The target is a bacterial toxin of the PIN family, one component of a toxin-antitoxin system.

Target sequence: MVCDTNVLVSGVLFNGPPRRILERIARGHFENAVSIDILAEVKDVLIRPKFGLTQEQVSVIVETFAETFLLVSPDVHLCVVENDPDDDRILEAALAAKADYIVSGDKHLLSLKEWNGIRIRTPSEFLNK

The site spans the helical stretch from R19 to R27, its flanking loops, and a second helix carrying T64, F65, E67 and T68. The binder is an antibody Fv, numbered sequentially along each chain.

Starting design: VH: QVQLQQSRAELARPGASVKMSCKASGYTSTNHNIQWVKQRPGQALEWIGYINLARMPHKNNQKFKDKATLTADKSSSTAYMQLSSLTSDDSAVYYCARDDEDLIYWGQGTTLTVSS VL: DIVLTQSPAILSVTPGDSVSLSCRASQSVPDSVHWYQQRSHESPRLLITYASDLASGIPSRFSGNGSGTDFTLNINSVETEDFGMYFCQQDWLFLFTFGGGTKLEIK

All structures are models, and each effect on binding comes from computation rather than experiment. Every mutant is built on and compared with the working design, the best so far.

## Mutant 1

What does light-chain P30Y/Y50W/W92M/F94W do to the starting design?

Prediction: It ranks far lower and is dropped. All four original residues touch the target: P30 at R19, Y50 at R20, E23 and R24, W92 at V12 and R19, and F94 at a largely nonpolar patch around L22 and F65. The mutant cannot be placed reliably, leaving the cause open.

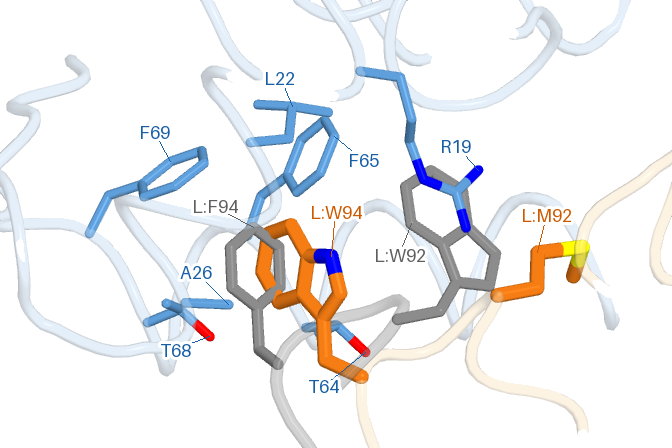
Light-chain F94W/W92M near target R19, L22 and F65, with old side chains gray, new ones orange and target residues blue. In every panel, a dashed line is a polar contact in that particular model; the description keeps to bonds found in a majority of the models.

## Mutant 2

How does heavy-chain N52S/R55D with light-chain S32N/F96H fare?

Prediction: The set is expected to hurt badly and is discarded. Light-chain S32 hydrogen-bonds to target E23, and F96 rests against A26 and R27, while the heavy-chain pair makes little contact. A more polar histidine may suit that packing poorly, but there is no dependable model to check.

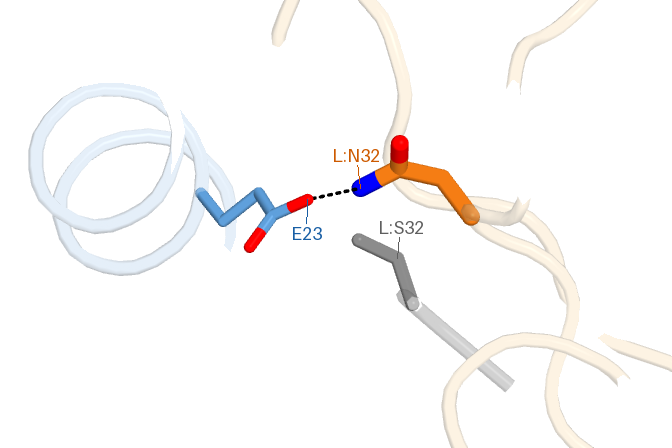
Light-chain S32N beside target E23.

## Mutant 3

What follows from heavy-chain N33Y with light-chain P30E?

Prediction: This ranks far lower and is not kept. Heavy-chain N33 hydrogen-bonds to the backbone of target G28, where a tyrosine may be too bulky. Glutamate could in principle pair with target R19, which light-chain P30 touches, but no clear binding arrangement emerges.

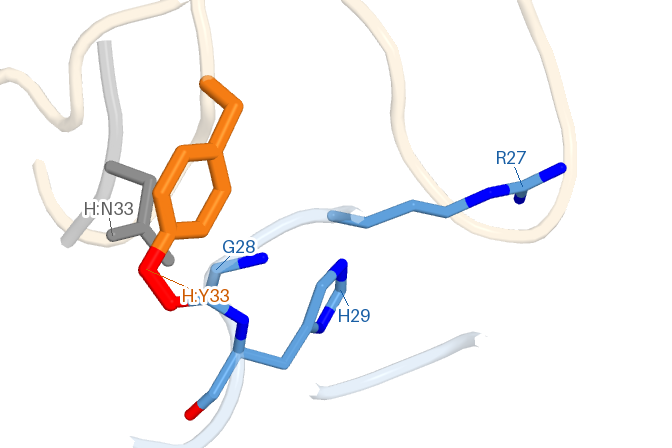
Heavy-chain N33Y near target R27, G28 and H29.

## Mutant 4

And heavy-chain N33Y/D99E with light-chain Y50L/F96Y?

Prediction: The mutant ranks far below the start, which stays. Heavy-chain D99 forms a salt bridge with target R27, and glutamate keeps that charge but changes its reach. Leucine at light-chain 50 cannot make tyrosine's hydrogen bond to R24. With the placement uncertain, neither can be singled out.

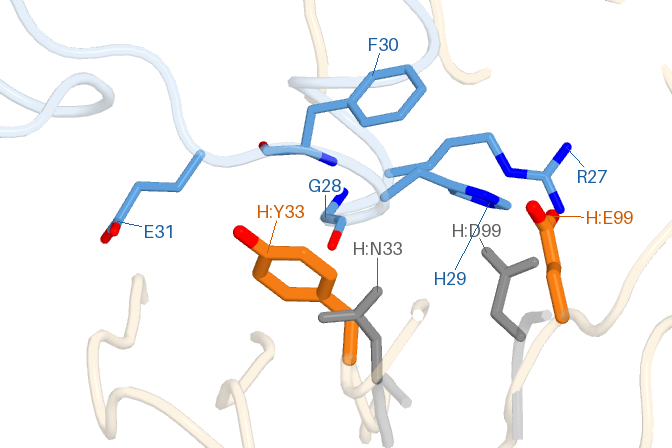
Heavy-chain N33Y/D99E, overlaid on the earlier pose, near target R27 to E31.

## Mutant 5

Where does heavy-chain R55Q/E101Q with light-chain Y50G/F94H rank?

Prediction: Far lower, so it is set aside. The heavy-chain residues have little contact to lose. In the light chain, glycine removes the ring lying against target R20 and E23, and histidine brings polarity to the L22 patch. Both are plausible costs, though no trustworthy complex is obtained.

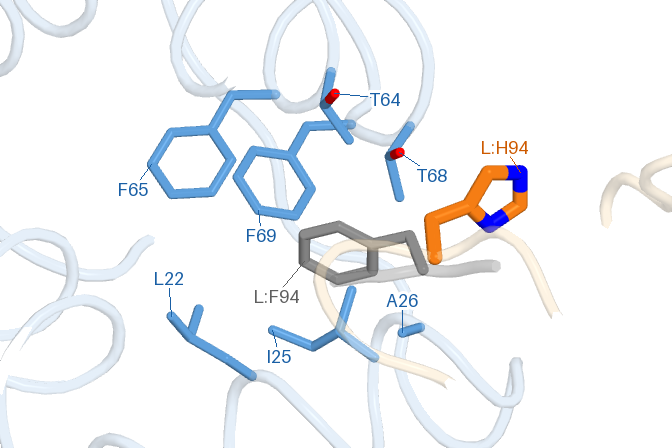
Light-chain F94H near target L22, A26, F65 and T68.

## Mutant 6

What about heavy-chain N33H with light-chain F94Y?

Prediction: The pair is expected to hurt greatly, and the starting design remains. A ring replaces the small amide bonded to target G28, and a hydroxyl is added to the side chain in the nonpolar patch. Either might fit poorly, but the pose is too uncertain to tell.

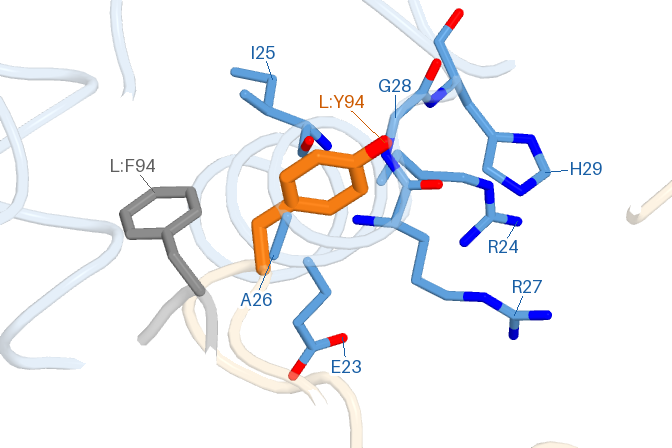
Light-chain F94Y, overlaid on the earlier pose, with target E23 to H29.

## Mutant 7

What comes of heavy-chain H32Y with light-chain P30L/W92Y/F94W?

Prediction: It ranks far higher and becomes the working design. Light-chain L30 adds target L13 and F14 to proline's contact with R19, a good match for a nonpolar side chain. Y92 keeps the packing on V12 and R19 and adds hydrogen bonds to both. W94 covers L22, A26, T64, F65 and T68, while heavy-chain Y32 only grazes R27 and G28.

Elsewhere, heavy-chain K59 gains a salt bridge with target E67 and N31 bonds to the G28 backbone, though light-chain S32 lets go of E23. No single mutation can claim the gain, and F94W also appears in mutant 1, so its companions matter.

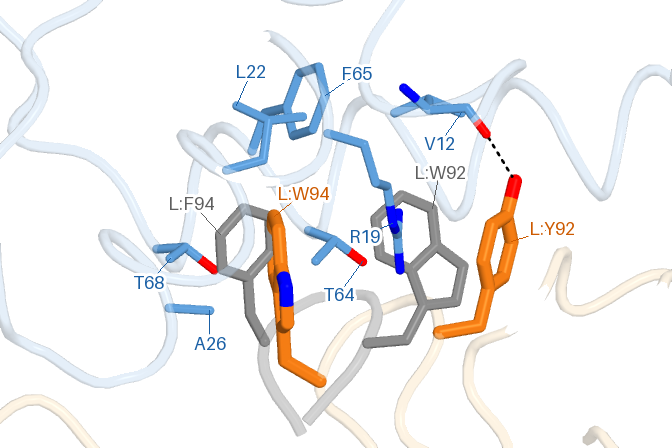
Light-chain F94W/W92Y near target V12, R19, L22 and F65.

## Mutant 8

How does heavy-chain Y32N with light-chain W94V compare?

Prediction: It ranks far lower, so both aromatics stay. Valine reaches only target T64 and T68, giving up L22, A26 and F65, and the bridge from heavy-chain K59 to E67 disappears. Since heavy-chain Y32 has so little contact, the uncovered patch is the likelier cause.

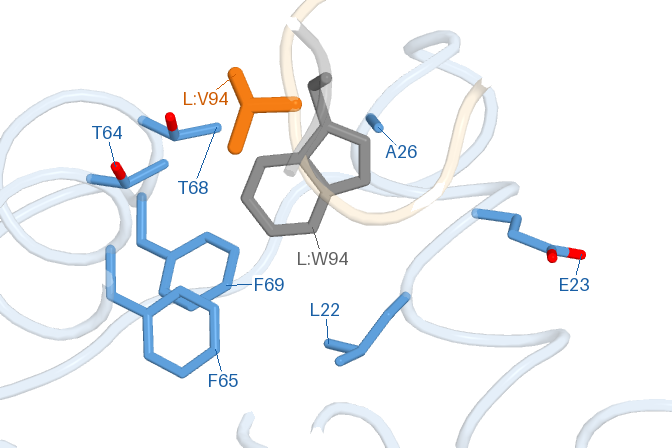
Light-chain W94V near target L22, A26, T64, F65 and T68.

## Mutant 9

What is the effect of heavy-chain K59D with light-chain Y50F?

Prediction: These mutations are expected to hurt and are left behind. Aspartate puts a negative charge beside target E67, replacing a salt bridge with likely repulsion. Phenylalanine still lies against E23 but, lacking a hydroxyl, loses the hydrogen bonds to E23 and R27.

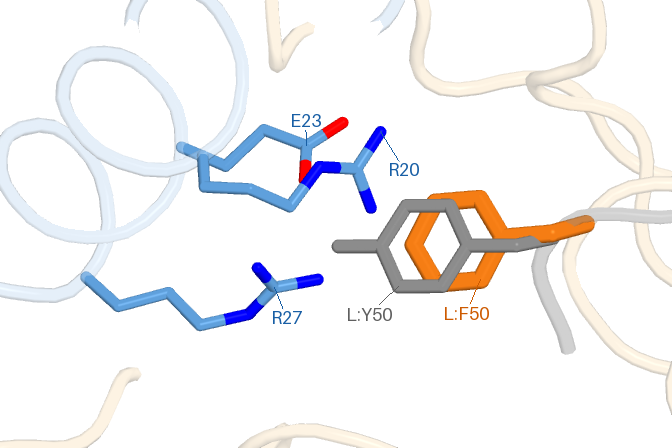
Light-chain Y50F near target R20, E23 and R27.

## Mutant 10

Does heavy-chain N31H with light-chain D53R change the ranking?

Prediction: It ranks higher, and both mutations join the working design. Heavy-chain H31 trades asparagine's bond to the target G28 backbone for ring packing on G28 and H29, plus a hydrogen bond to H29. Heavy-chain Y32, N52 and R55 also gain bonds to the target backbone, while light-chain Y50 loses its bond to R27. Light-chain 53 makes no lasting contact either way, so the histidine is the more visible explanation, but it is not tested alone.

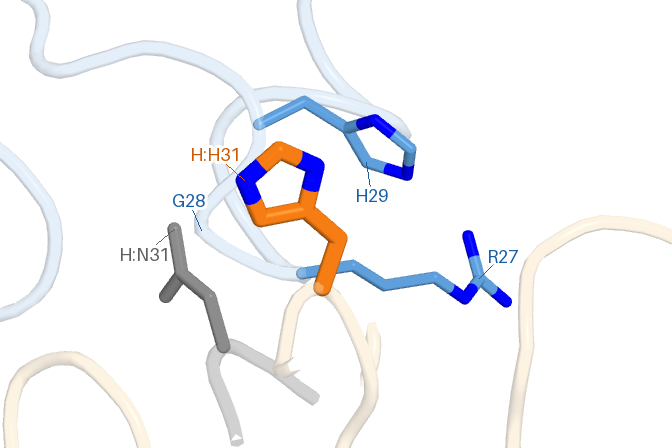
Heavy-chain N31H near target R27, G28 and H29, with the old binder overlaid on the new pose.

## Mutant 11

What happens with heavy-chain N33L and light-chain L95R?

Prediction: The mutant ranks lower and is not adopted. Heavy-chain N33 by now hydrogen-bonds to the backbone of target A26; leucine keeps only the packing on R27. Light-chain R95 gains a bond to T64 and a salt bridge with E67, but heavy-chain R55 loses its bond to I25 and light-chain W94 its bond to T68. The losses apparently outweigh the gains.

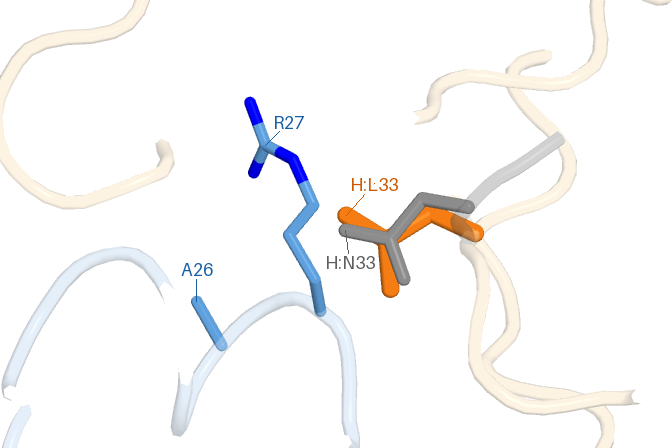
Heavy-chain N33L beside target A26 and R27.

## Mutant 12

How does heavy-chain A54S/L103T perform?

Prediction: It ranks about level, and the working design is unchanged. Neither position holds a steady contact before or after, so the new hydroxyls seem to find no partner on the target.

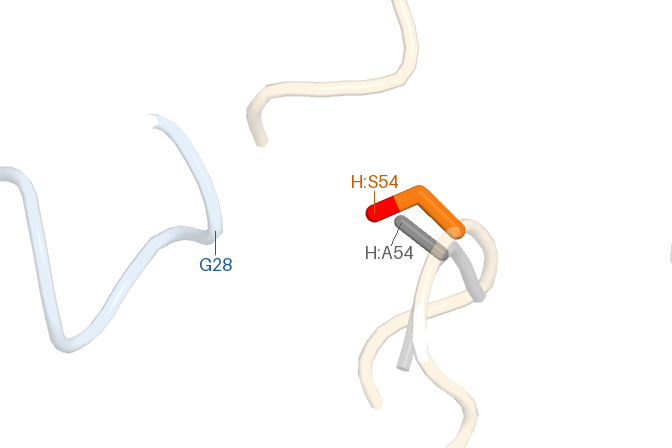
Heavy-chain A54S with target G28.

## Mutant 13

What if heavy-chain N33L is paired with light-chain V33L?

Prediction: The pairing is expected to hurt and is passed over. Heavy-chain 33 again loses its bond to target A26, although heavy-chain N52 picks one up there. Light-chain 33 makes no regular contact in either form, which points toward the missing asparagine without proving it.

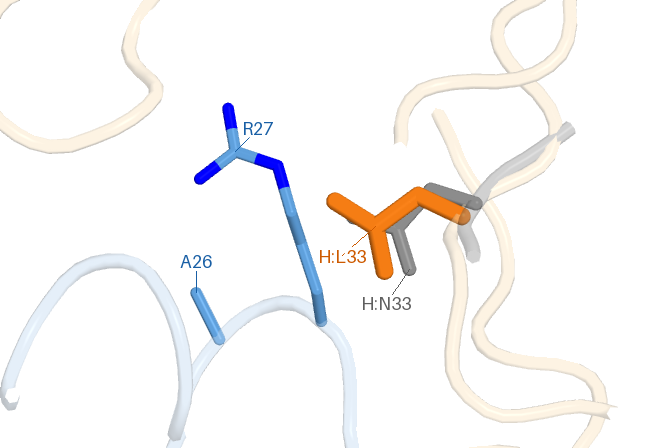
Heavy-chain N33L next to target A26 and R27.

## Mutant 14

Where does heavy-chain N33L/L53F/I104V with light-chain D91S land?

Prediction: It ranks lower and goes no further. Besides the lost bond from heavy-chain 33 to target A26, light-chain 91 exchanges a salt bridge with R27 for a neutral hydrogen bond to E23. Heavy-chain Y32 and N52 also release the R27 backbone, suggesting a looser hold on that residue. Heavy-chain 53 and 104 stay clear of the interface.

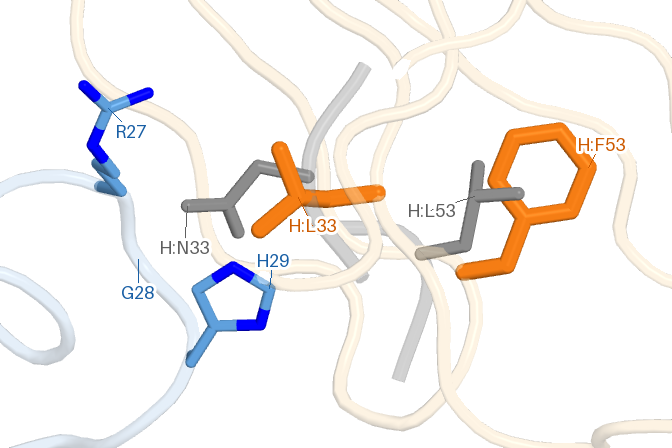
Heavy-chain N33L/L53F near target R27, G28 and H29, with the old binder overlaid on the new pose.

## Mutant 15

What does heavy-chain N33M/N52M bring?

Prediction: The mutant ranks below the working design, which stands. The asparagines bond to the backbone of target A26 and R27, whereas the methionines only lean against A26, R27 and T68. Heavy-chain R55 swaps its bond to I25 for a salt bridge with E31. Exposed backbone here seems to favor polar partners over extra nonpolar contact.

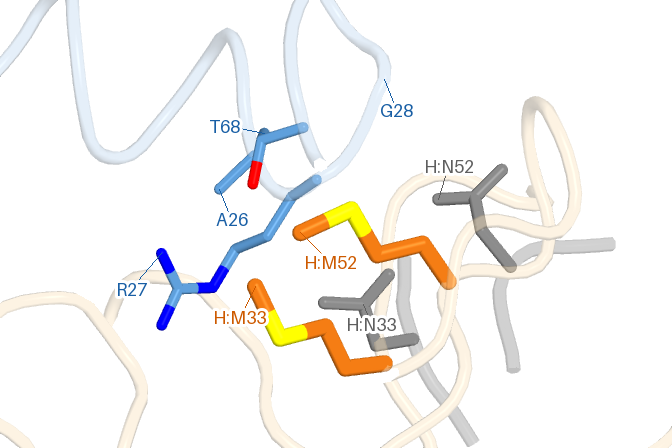
Heavy-chain N52M/N33M near target A26, R27, G28 and T68.

## Mutant 16

And heavy-chain H31N/R55S/D99S with light-chain Y92W?

Prediction: This is expected to hurt severely and is rejected. Target R27 loses both salt bridges, from heavy-chain D99 and the unmutated light-chain D91. In the heavy chain, S55 no longer reaches the I25 and T68 backbone, and N31 lacks histidine's packing. Light-chain W92 keeps V12 and touches I61 but leaves R19. The lost charge pairs are a likely cause among several.

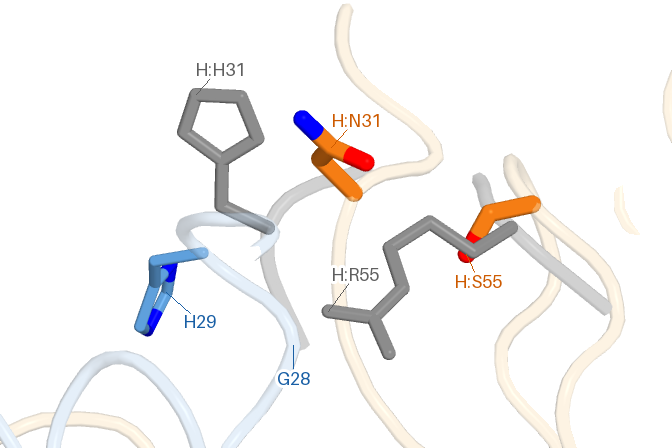
Heavy-chain H31N/R55S near target G28 and H29, with the old binder overlaid on the new pose.

## What the target wants

The best design is mutant 10, carrying heavy-chain N31H/H32Y and light-chain P30L/D53R/W92Y/F94W. It ranks far higher than the start, with a confidently modelled interface.

Final design: VH: QVQLQQSRAELARPGASVKMSCKASGYTSTHYNIQWVKQRPGQALEWIGYINLARMPHKNNQKFKDKATLTADKSSSTAYMQLSSLTSDDSAVYYCARDDEDLIYWGQGTTLTVSS VL: DIVLTQSPAILSVTPGDSVSLSCRASQSVLDSVHWYQQRSHESPRLLITYASRLASGIPSRFSGNGSGTDFTLNINSVETEDFGMYFCQQDYLWLFTFGGGTKLEIK

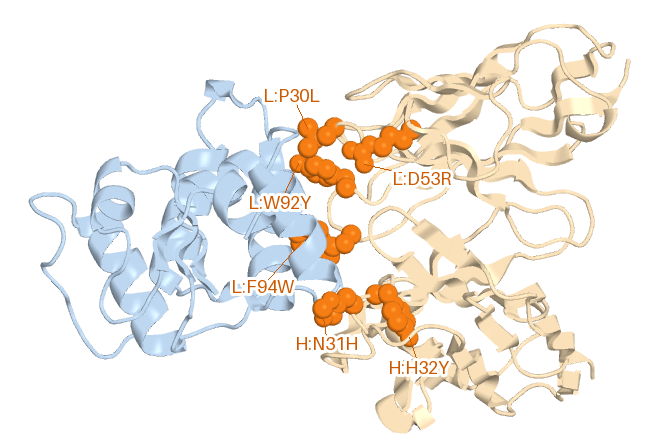
The final complex, target pale blue and binder pale orange, with side chains that differ from the start as orange spheres.

The predictions favor a large aromatic at light-chain 94 over target L22, A26 and F65, a leucine at light-chain 30 against L13 and F14, and tyrosines at light-chain 92 and 50 that both pack and hydrogen-bond, around V12 and R19 and at E23 respectively. They also favor matched charges: aspartates at heavy-chain 99 and light-chain 91 for R27, and lysine at heavy-chain 59 for E67. Along target I25 to H29, they favor hydrogen-bonding residues, namely heavy-chain H31, N33, N52 and R55.

These preferences are inferred from combined mutations. On that evidence, avoid shrinking light-chain 94, placing an acid beside E67, removing the acids around R27, or replacing heavy-chain N33 with a ring or a nonpolar side chain.